# Fitting a nanobody to a phage tail protein

How can a binder grip a surface that mixes exposed hydrocarbon with polar groups? It must cover the oily patches closely without burying a charge that has no partner. The site studied here, on a TP901-1 family phage major tail protein from Alphaproteobacteria, posed that problem across a helical stretch and the neighboring strands. All structures and binding effects below were computed, not measured.

Target sequence: MAAQQGKELLLKIHDGTDYQLIGGFTSNNFTINGETVDVTTKDSAGFKEYLDGAGVRFISTTGEGVFMNDAAFGVAHGYVLAGTHPDCQLIVPGFGTYTGRFAIKSLQMTGTQEGAVTYSFDLESAGVITFA

Starting nanobody: QVQLVESGGGLVQAGGSLRLSCTASGYTSGLFLMAWYRQAPGKERELVAAITSDGVPIYADSVKGRFTISRDNTKNTVSLQMDSLKPEDTAVYYCNAEEINYEEATIISFWGQGTQVTVSS

Folding the sequences together gives this model.
């Protein structure tokens, strides 16, 4: 059963005072990733072997929107320009909230036939994430 | 054509304060971001602070808690209040503003001439 089918994620970014909901952000996916450290040797009998407790855990998600002279794209672009990782809350309705620093890994703009501009960006956690 | 005019730079002792101001003039379809950058001698230009049209500020880690960016959309003015200044803050400060080219889906960037800030020890 798809636990989050049909629900959109909410993103809040801490502006120095409070977490603010970023309007215009749309995402319906996230991935919890666990990278492992490969310790395979010839003594592993031809099978891959990974070091327990090693590797990097992170969360990633993709967001999309339509640019309407509003803050969502400006915030994402501003943090890319600053080279900093904002404190964010990635809220999964009905499930929980991931809190921590996120990096904007990519930011892309595309024009449409109607003359609108759409954008997309990839977020990846950039430190310890807590869940509640 | 958008033109940006900065003011407020100068010489100040460490621990002091300065307020920079920048006004955008000319026709624009909308400035979705206004910002302050700085460039110290021998260094690359770096973002100091930016602020969206909705008033959401973004700060470089080096200035967070000491600098405050604000924006007046009625006058197209962005200001940078710089408190607890350090000699490391010495640089030419440039105003920047951005708008969208909707036809090409690109960003149009405008720059001011720069104003010198010097923080003596």
């Amino acid at each position: 059963m798809a636990a989050q089918q049909g629900k959109e994620l909410l993103l809040k970014i801490h502006d120095g005072t409070d977490y603010q909901l970023i309007g215009g952000f749309t995402s319906n996916n996230f991935t919890i990733n666990g990278e492992t450290v490969d310790v395979t040797t010839k003594d592993s009998a031809g099978f891959k072997e990974y070091l327990d407790g090693a590797g990097v855990r992170f969360i990633s998600t993709t967001g999309e929107g339509v640019f309407m002279n509003d803050a969502a794209f400006g915030v994402a672009h501003g943090y890319v320009l600053a080279g900093t990782h904002p404190d964010c809350q990635l809220i999964v309705p009905g499930f929980g909230t991931y809190t921590g620093r996120f990096a904007i890994k990519s930011l892309q703009m595309t024009g449409t036939q109607e003359g609108a501009v759409t954008y997309s960006f990839d977020l990846e956690s950039a430190g310890v994430i807590t869940f509640a | 054509q958008v033109q940006l005019v900065e003011s407020g730079g100068g010489l100040v002792q460490a621990g002091g304060s300065l307020r920079l101001s920048c006004t955008a003039s000319g026709y624009t379809s909308g400035l979705f971001l206004m910002a302050w950058y700085r460039q110290a001698p021998g260094k690359e230009r770096e973002l100091v602070a930016a602020i969206t049209s909705d008033g959401v500020p973004i700060y470089a880690d080096s200035v967070k808690g000491r600098f405050t960016i604000s924006r007046d959309n009625t006058k197209n003015t962005v200001s940078l209040q710089m408190d607890s200044l350090k000699p490391e803050d010495t640089a030419v400060y440039y105003c920047n503003a951005e708008e969208i080219n909707y036809e090409e889906a690109t960003i149009i960037s405008f720059w001011g001439q720069g104003t010198q800030v010097t923080v003596s020890s």

Numbering runs sequentially along each chain, without an antibody numbering scheme. At the start, the binder's CDR1 and CDR2 loops lay mainly against the target's helical stretch, while CDR3 spanned helix and strands. Every replacement was made in the binder, on the best design so far, and was judged against that design.

## 1. Positions 29, 54, 98 and 106

With serine 29 to aspartate, aspartate 54 to glycine, glutamate 98 to lysine and threonine 106 to serine, predicted binding dropped. Glu98 in CDR3 had hydrogen-bonded to the target's His77, and Asp54 in CDR2 had rested against target Ala71; the other two positions were peripheral. Lysine cannot accept a hydrogen bond as glutamate does, a possible cost, but the variant could not be placed reliably. The starting design was kept.

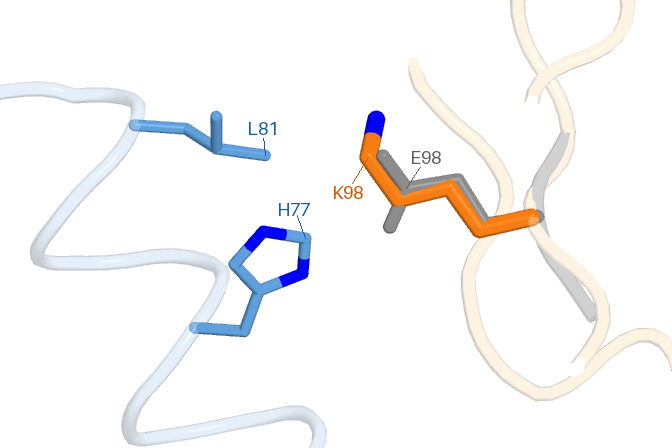
Glutamate 98 to lysine near target His77 and Leu81, overlaid on the earlier pose, with the old side chain gray, the new one orange and target residues blue. Dashes in these pictures mark polar contacts in a single prediction; some don't hold up in repeat predictions, and the text doesn't count them.

## 2. Positions 52, 53, 54 and 57

As a result of threonine 52 to isoleucine, serine 53 to threonine, aspartate 54 to arginine and proline 57 to histidine, computed affinity decreased. Within CDR2, Thr52 had sat against the target's Gly74 and Val75, and Pro57 against its Asp15. Larger side chains may have crowded the helix, though no dependable complex emerged to show it. All four were discarded.

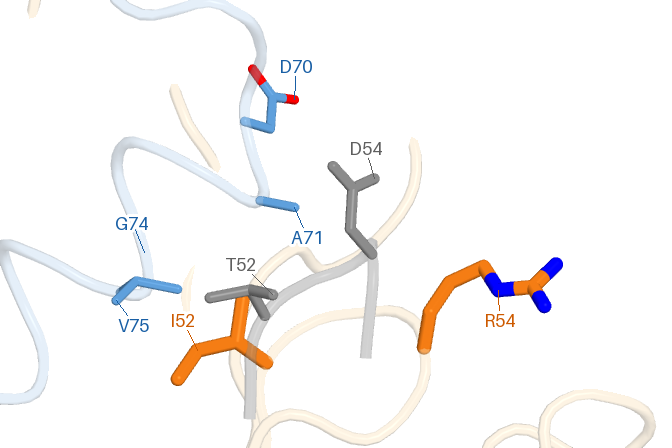
Threonine 52 to isoleucine and aspartate 54 to arginine beside target Asp70, Ala71, Gly74 and Val75.

## 3. Position 56

Valine 56 to isoleucine was favorable for predicted binding. This CDR2 residue touched the target's Val75 both before and after. The extra methylene probably covered that hydrophobic neighbor more fully, and Ile56 was carried forward.

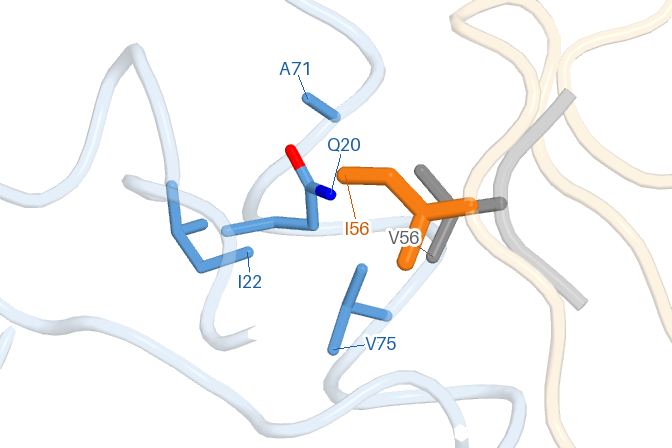
Valine 56 to isoleucine with target Gln20, Ile22, Ala71 and Val75.

## 4. Positions 33 and 53

The modelled grip of the variant with leucine 33 to glycine and serine 53 to aspartate loosened sharply. Leu33 in CDR1 had grazed the target's Gly74, His77, Gly78 and Leu81, whereas Ser53 had no regular partner. The new binding geometry was uncertain, but glycine may have left a gap over the helix, or aspartate may have been repelled by target Asp70. Neither was kept.

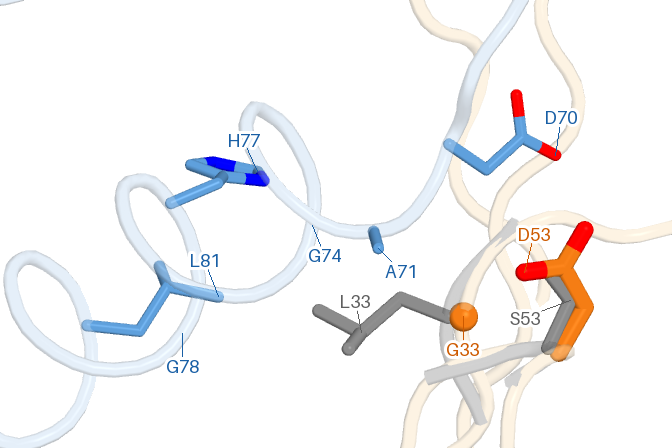
Leucine 33 to glycine and serine 53 to aspartate, overlaid on the earlier pose, with target Asp70, Ala71, Gly74, His77, Gly78 and Leu81.

## 5. Position 105

Given alanine 105 to proline, predicted binding fell. Alanine, in CDR3, had touched the target's Thr110 and Val117; proline kept these and added its Met109 and Gly111. The wider contact did not explain the loss, and perhaps the ring constrained this particular loop awkwardly. Alanine stayed.

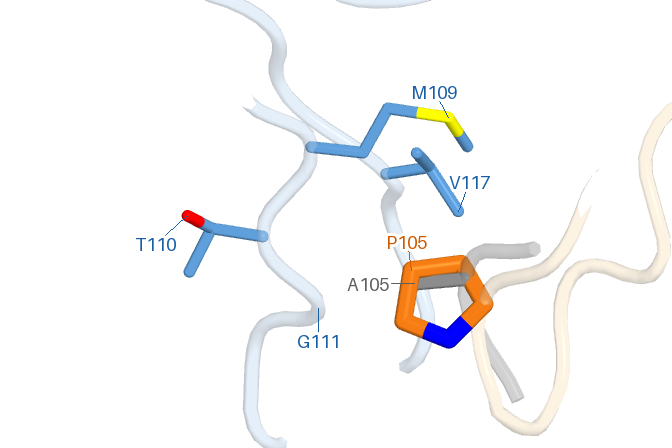
Alanine 105 to proline against target Met109, Thr110, Gly111 and Val117.

## 6. Positions 106 and 107

After threonine 106 to glycine and isoleucine 107 to leucine, computed affinity decreased greatly. Ile107 had nestled against the target's Phe73, His77 and Met109, while Thr106 only brushed that methionine. Glycine may have made CDR3 too flexible, but without a trustworthy structure the cause remained open. The pair was rejected.

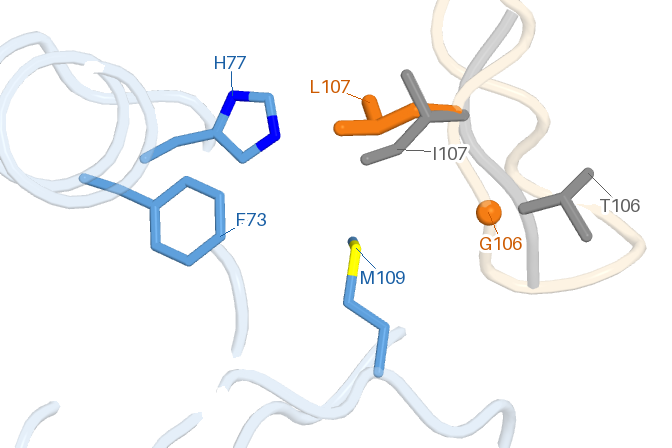
Isoleucine 107 to leucine and threonine 106 to glycine near target Phe73, His77 and Met109.

## 7. Positions 33 and 100

Leucine 33 to isoleucine with isoleucine 100 to glutamate was strongly unfavorable for predicted binding, and no convincing complex formed. Ile100 in CDR3 had covered the target's Phe67, Met109 and Val117. A carboxylate there would give up its water for a hydrophobic patch, a likely penalty, although the altered branching at 33 could also have contributed. Both were dropped.

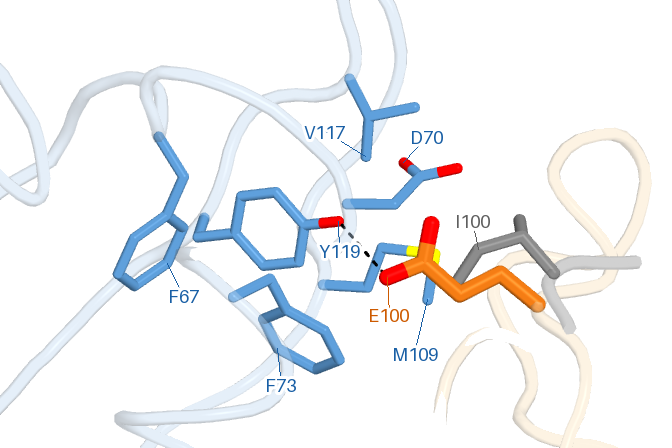
Isoleucine 100 to glutamate among target Phe67, Asp70, Phe73, Met109, Val117 and Tyr119.

## 8. Position 33

With leucine 33 to phenylalanine, the modelled grip neither tightened nor loosened appreciably. The ring settled onto the target's Gly74, His77, Gly78 and Leu81, which leucine had only skimmed; glycines leave room on a helix for a flat group. However, binder Ile107 lost its contact with target His77, possibly cancelling the gain. Leucine was retained.

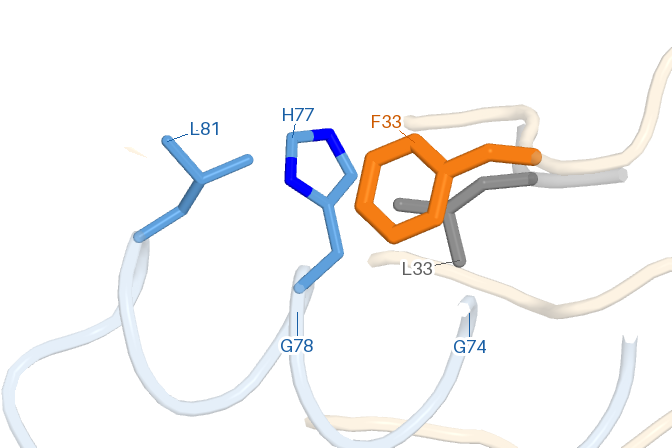
Leucine 33 to phenylalanine over target Gly74, His77, Gly78 and Leu81.

## 9. Positions 59 and 99

Given tyrosine 59 to phenylalanine and glutamate 99 to arginine, predicted binding rose. Residue 59 in CDR2 still brushed the target's Ala82 and Thr84 but no longer its Asp15, and residue 99 in CDR3 had no lasting target contact in either form. These contacts did not explain the gain, though a more positive binder might suit this acidic target. Both were carried forward.

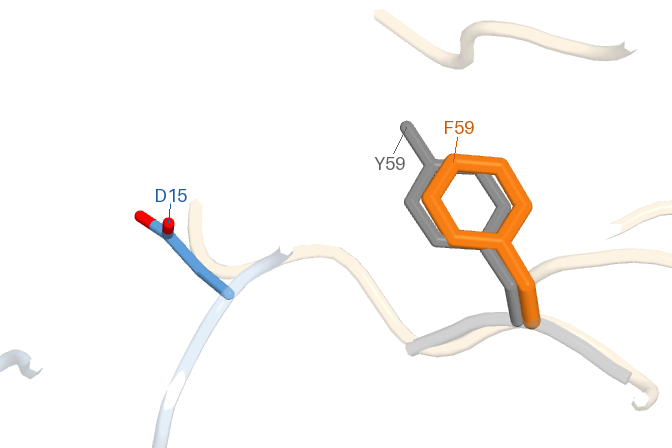
Tyrosine 59 to phenylalanine near target Asp15.

## 10. Positions 33 and 102

As a result of leucine 33 to lysine and tyrosine 102 to threonine, computed affinity decreased steeply. Tyr102 in CDR3 had leaned on the target's Phe67 and Val117. Threonine may have been too short to reach, and lysine brought a charge toward the largely nonpolar helix face. Both explanations were tentative, since the variant's placement was unreliable, and it was set aside.

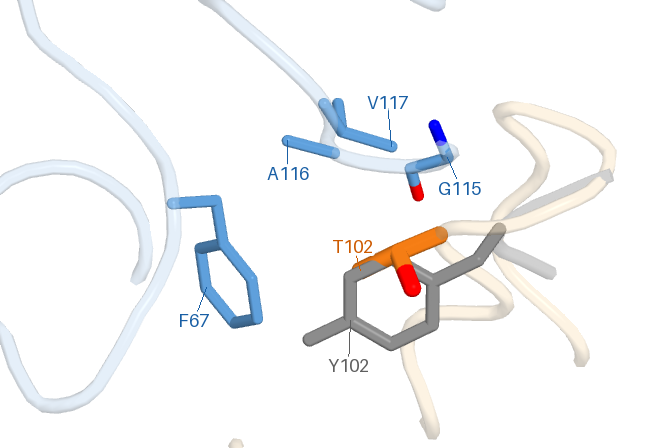
Tyrosine 102 to threonine, overlaid on the earlier pose, with target Phe67, Gly115, Ala116 and Val117.

## 11. Positions 56 and 105

Isoleucine 56 to valine with alanine 105 to methionine was favorable for predicted binding. Residue 56 stayed on the target's Val75. Where alanine had touched target Thr110, the long, flexible methionine lay along Met109, Gly111 and Thr112 of that strand. Binder Tyr102 gained a hydrogen bond to target Asp70, and binder Phe32 reached target His77, although contacts with the target's Phe67 and Asp15 were lost. Because isoleucine had earlier beaten valine at 56, methionine was the likelier source of the gain. Both were kept.

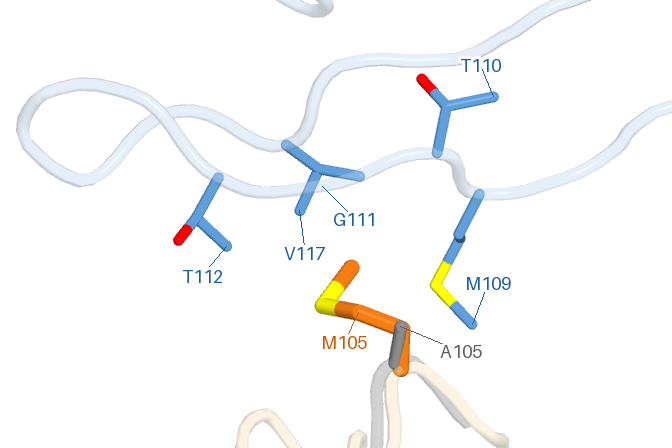
Alanine 105 to methionine with target Met109, Thr110, Gly111, Thr112 and Val117.

## 12. Positions 52 and 53

The modelled grip of the variant with threonine 52 to tyrosine and serine 53 to asparagine loosened greatly. Thr52 had fitted against the target's Ala71, Gly74 and Val75, with Ser53 at the margin. No credible arrangement was found. As in variant 2, enlarging this part of CDR2 may have pushed it off the helix, and the smaller residues stayed.

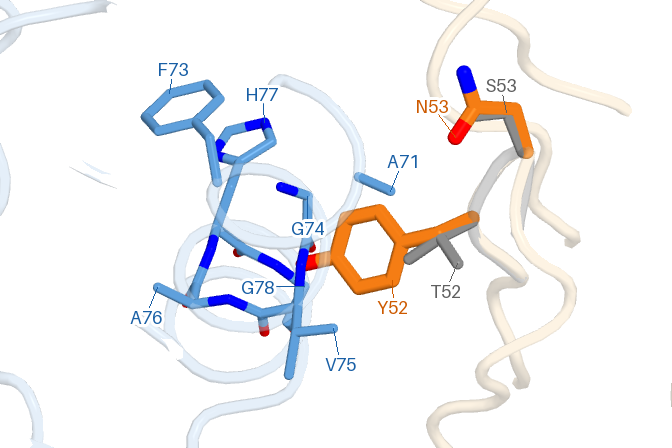
Threonine 52 to tyrosine and serine 53 to asparagine, overlaid on the earlier pose, beside target Ala71 and Phe73 through Gly78.

## 13. Positions 54 and 102

With aspartate 54 to glycine and tyrosine 102 to lysine, predicted binding rose. Tyrosine's hydrogen bond to the target's Asp70 gave way to a salt bridge, while the lysine also lay against target Val117. Lysine suits such a boundary, having a hydrocarbon stem and a charged tip. Glycine weakened the contact with target Ala71 but removed a negative charge near Asp70, so either replacement could have helped. Both were adopted.

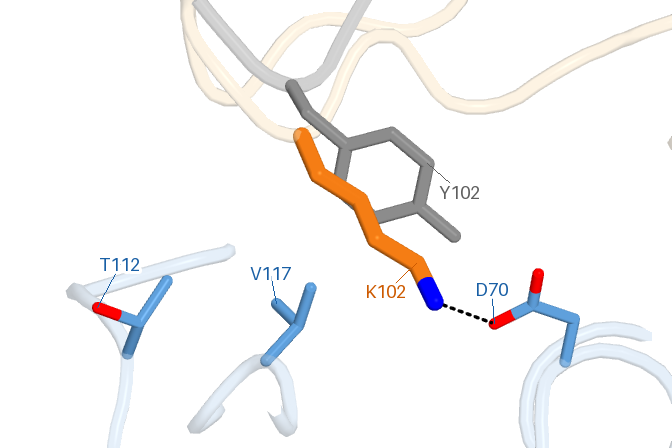
Tyrosine 102 to lysine with target Asp70, Thr112 and Val117.

## 14. Positions 32 and 98

As a result of phenylalanine 32 to threonine and glutamate 98 to phenylalanine, computed affinity decreased sharply, and the binder shifted on the target. Phe32 in CDR1 had covered the target's Asp70, Phe73, Gly74 and His77; threonine reached only Asp70. Phe98 touched target His77 and Leu81 but could not reproduce glutamate's hydrogen bond. The new ring apparently failed to repay these losses, and the variant was discarded.

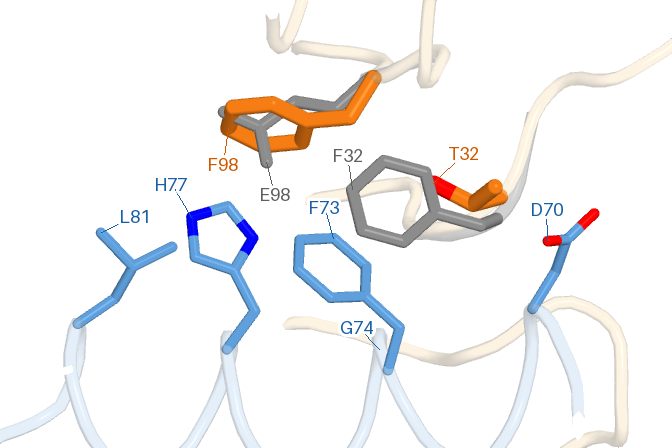
Phenylalanine 32 to threonine and glutamate 98 to phenylalanine with target Asp70, Phe73, Gly74, His77 and Leu81.

## 15. Positions 33, 56, 105 and 107

Together, leucine 33 to phenylalanine, valine 56 to isoleucine, methionine 105 to proline and isoleucine 107 to leucine were favorable for predicted binding. Phe33 again filled out the contact with the helix, and Ile56 kept the target's Asp15 and Val75. Pro105 exchanged target Thr110 for Val117, and binder Lys102 gained a backbone hydrogen bond to target Thr112. Leu107 held only target Met109, giving up Phe73 and His77, and binder Phe32 also left that histidine.

Alone, Phe33 had been neutral, Ile56 helpful and Pro105 harmful, which suggested that the surrounding sequence mattered. No single replacement could take the credit, and all four were carried forward.

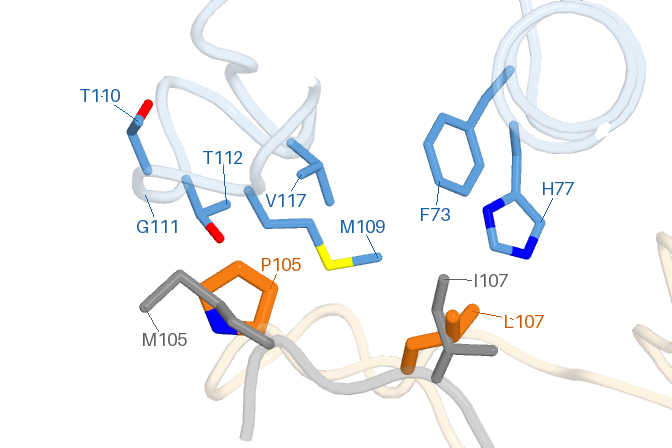
Methionine 105 to proline and isoleucine 107 to leucine with target Phe73, His77, Met109 through Thr112, and Val117.

## 16. Position 56

With isoleucine 56 to glycine, the modelled grip loosened greatly. Glycine lost hold of the target's Asp15 and Val75. New contacts from binder Ile58 to target Val75, and from binder Leu107 to target His77, did not compensate. Together with variant 3, this suggested that hydrophobic bulk mattered here, and isoleucine was retained.

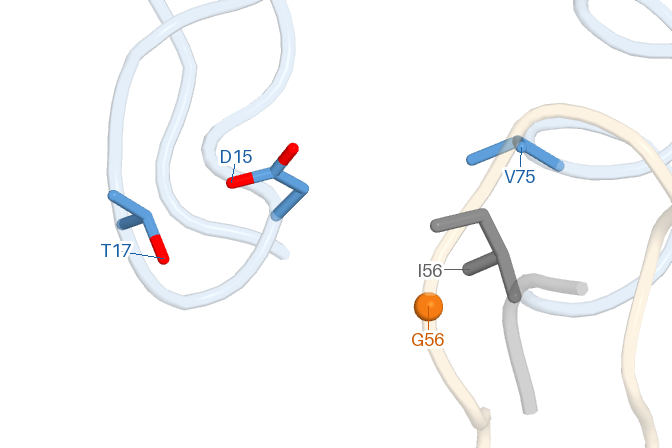
Isoleucine 56 to glycine near target Asp15, Thr17 and Val75.

## What the predictions favor

Variant 15 was the best design overall, with a confidently modelled interface and far better predicted binding than the start.

Final nanobody: QVQLVESGGGLVQAGGSLRLSCTASGYTSGLFFMAWYRQAPGKERELVAAITSGGIPIFADSVKGRFTISRDNTKNTVSLQMDSLKPEDTAVYYCNAERINKEEPTLISFWGQGTQVTVSS

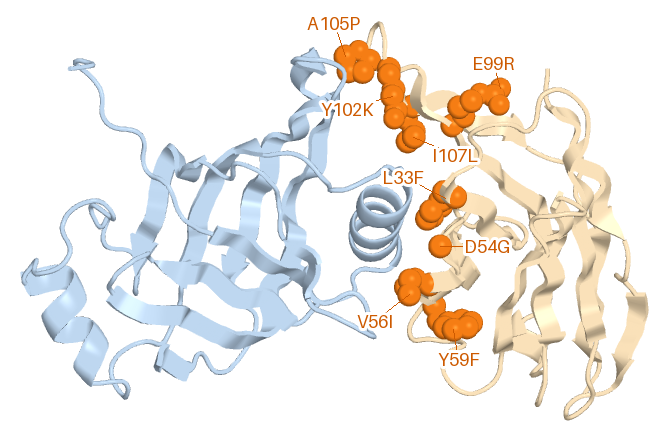
The final complex, with the target pale blue, the binder pale orange and side chains that differ from the start as orange spheres.

Along the target's helix, the predictions favored close hydrophobic coverage: binder Phe32 over target Phe73 and Gly74, leucine or phenylalanine at binder position 33, and isoleucine at 56 against target Val75. Binder Leu47 and Ile58, never varied, covered the far end of the helix. Toward the strands, the best design used nonpolar residues at 100, 105 and 107 around target Met109, with the choice at 105 apparently depending on context. Its polar contacts had definite partners: binder Glu98 with target His77, and binder Lys102 with target Asp70.

The clearest thing to avoid was stripping the side chain from binder position 56. Evidence from combined replacements also argued against bulk at 52 and 53, charge at 33 or 100, shrinking 32 or 33, glycine at 106, and giving up the hydrogen bond acceptor at 98.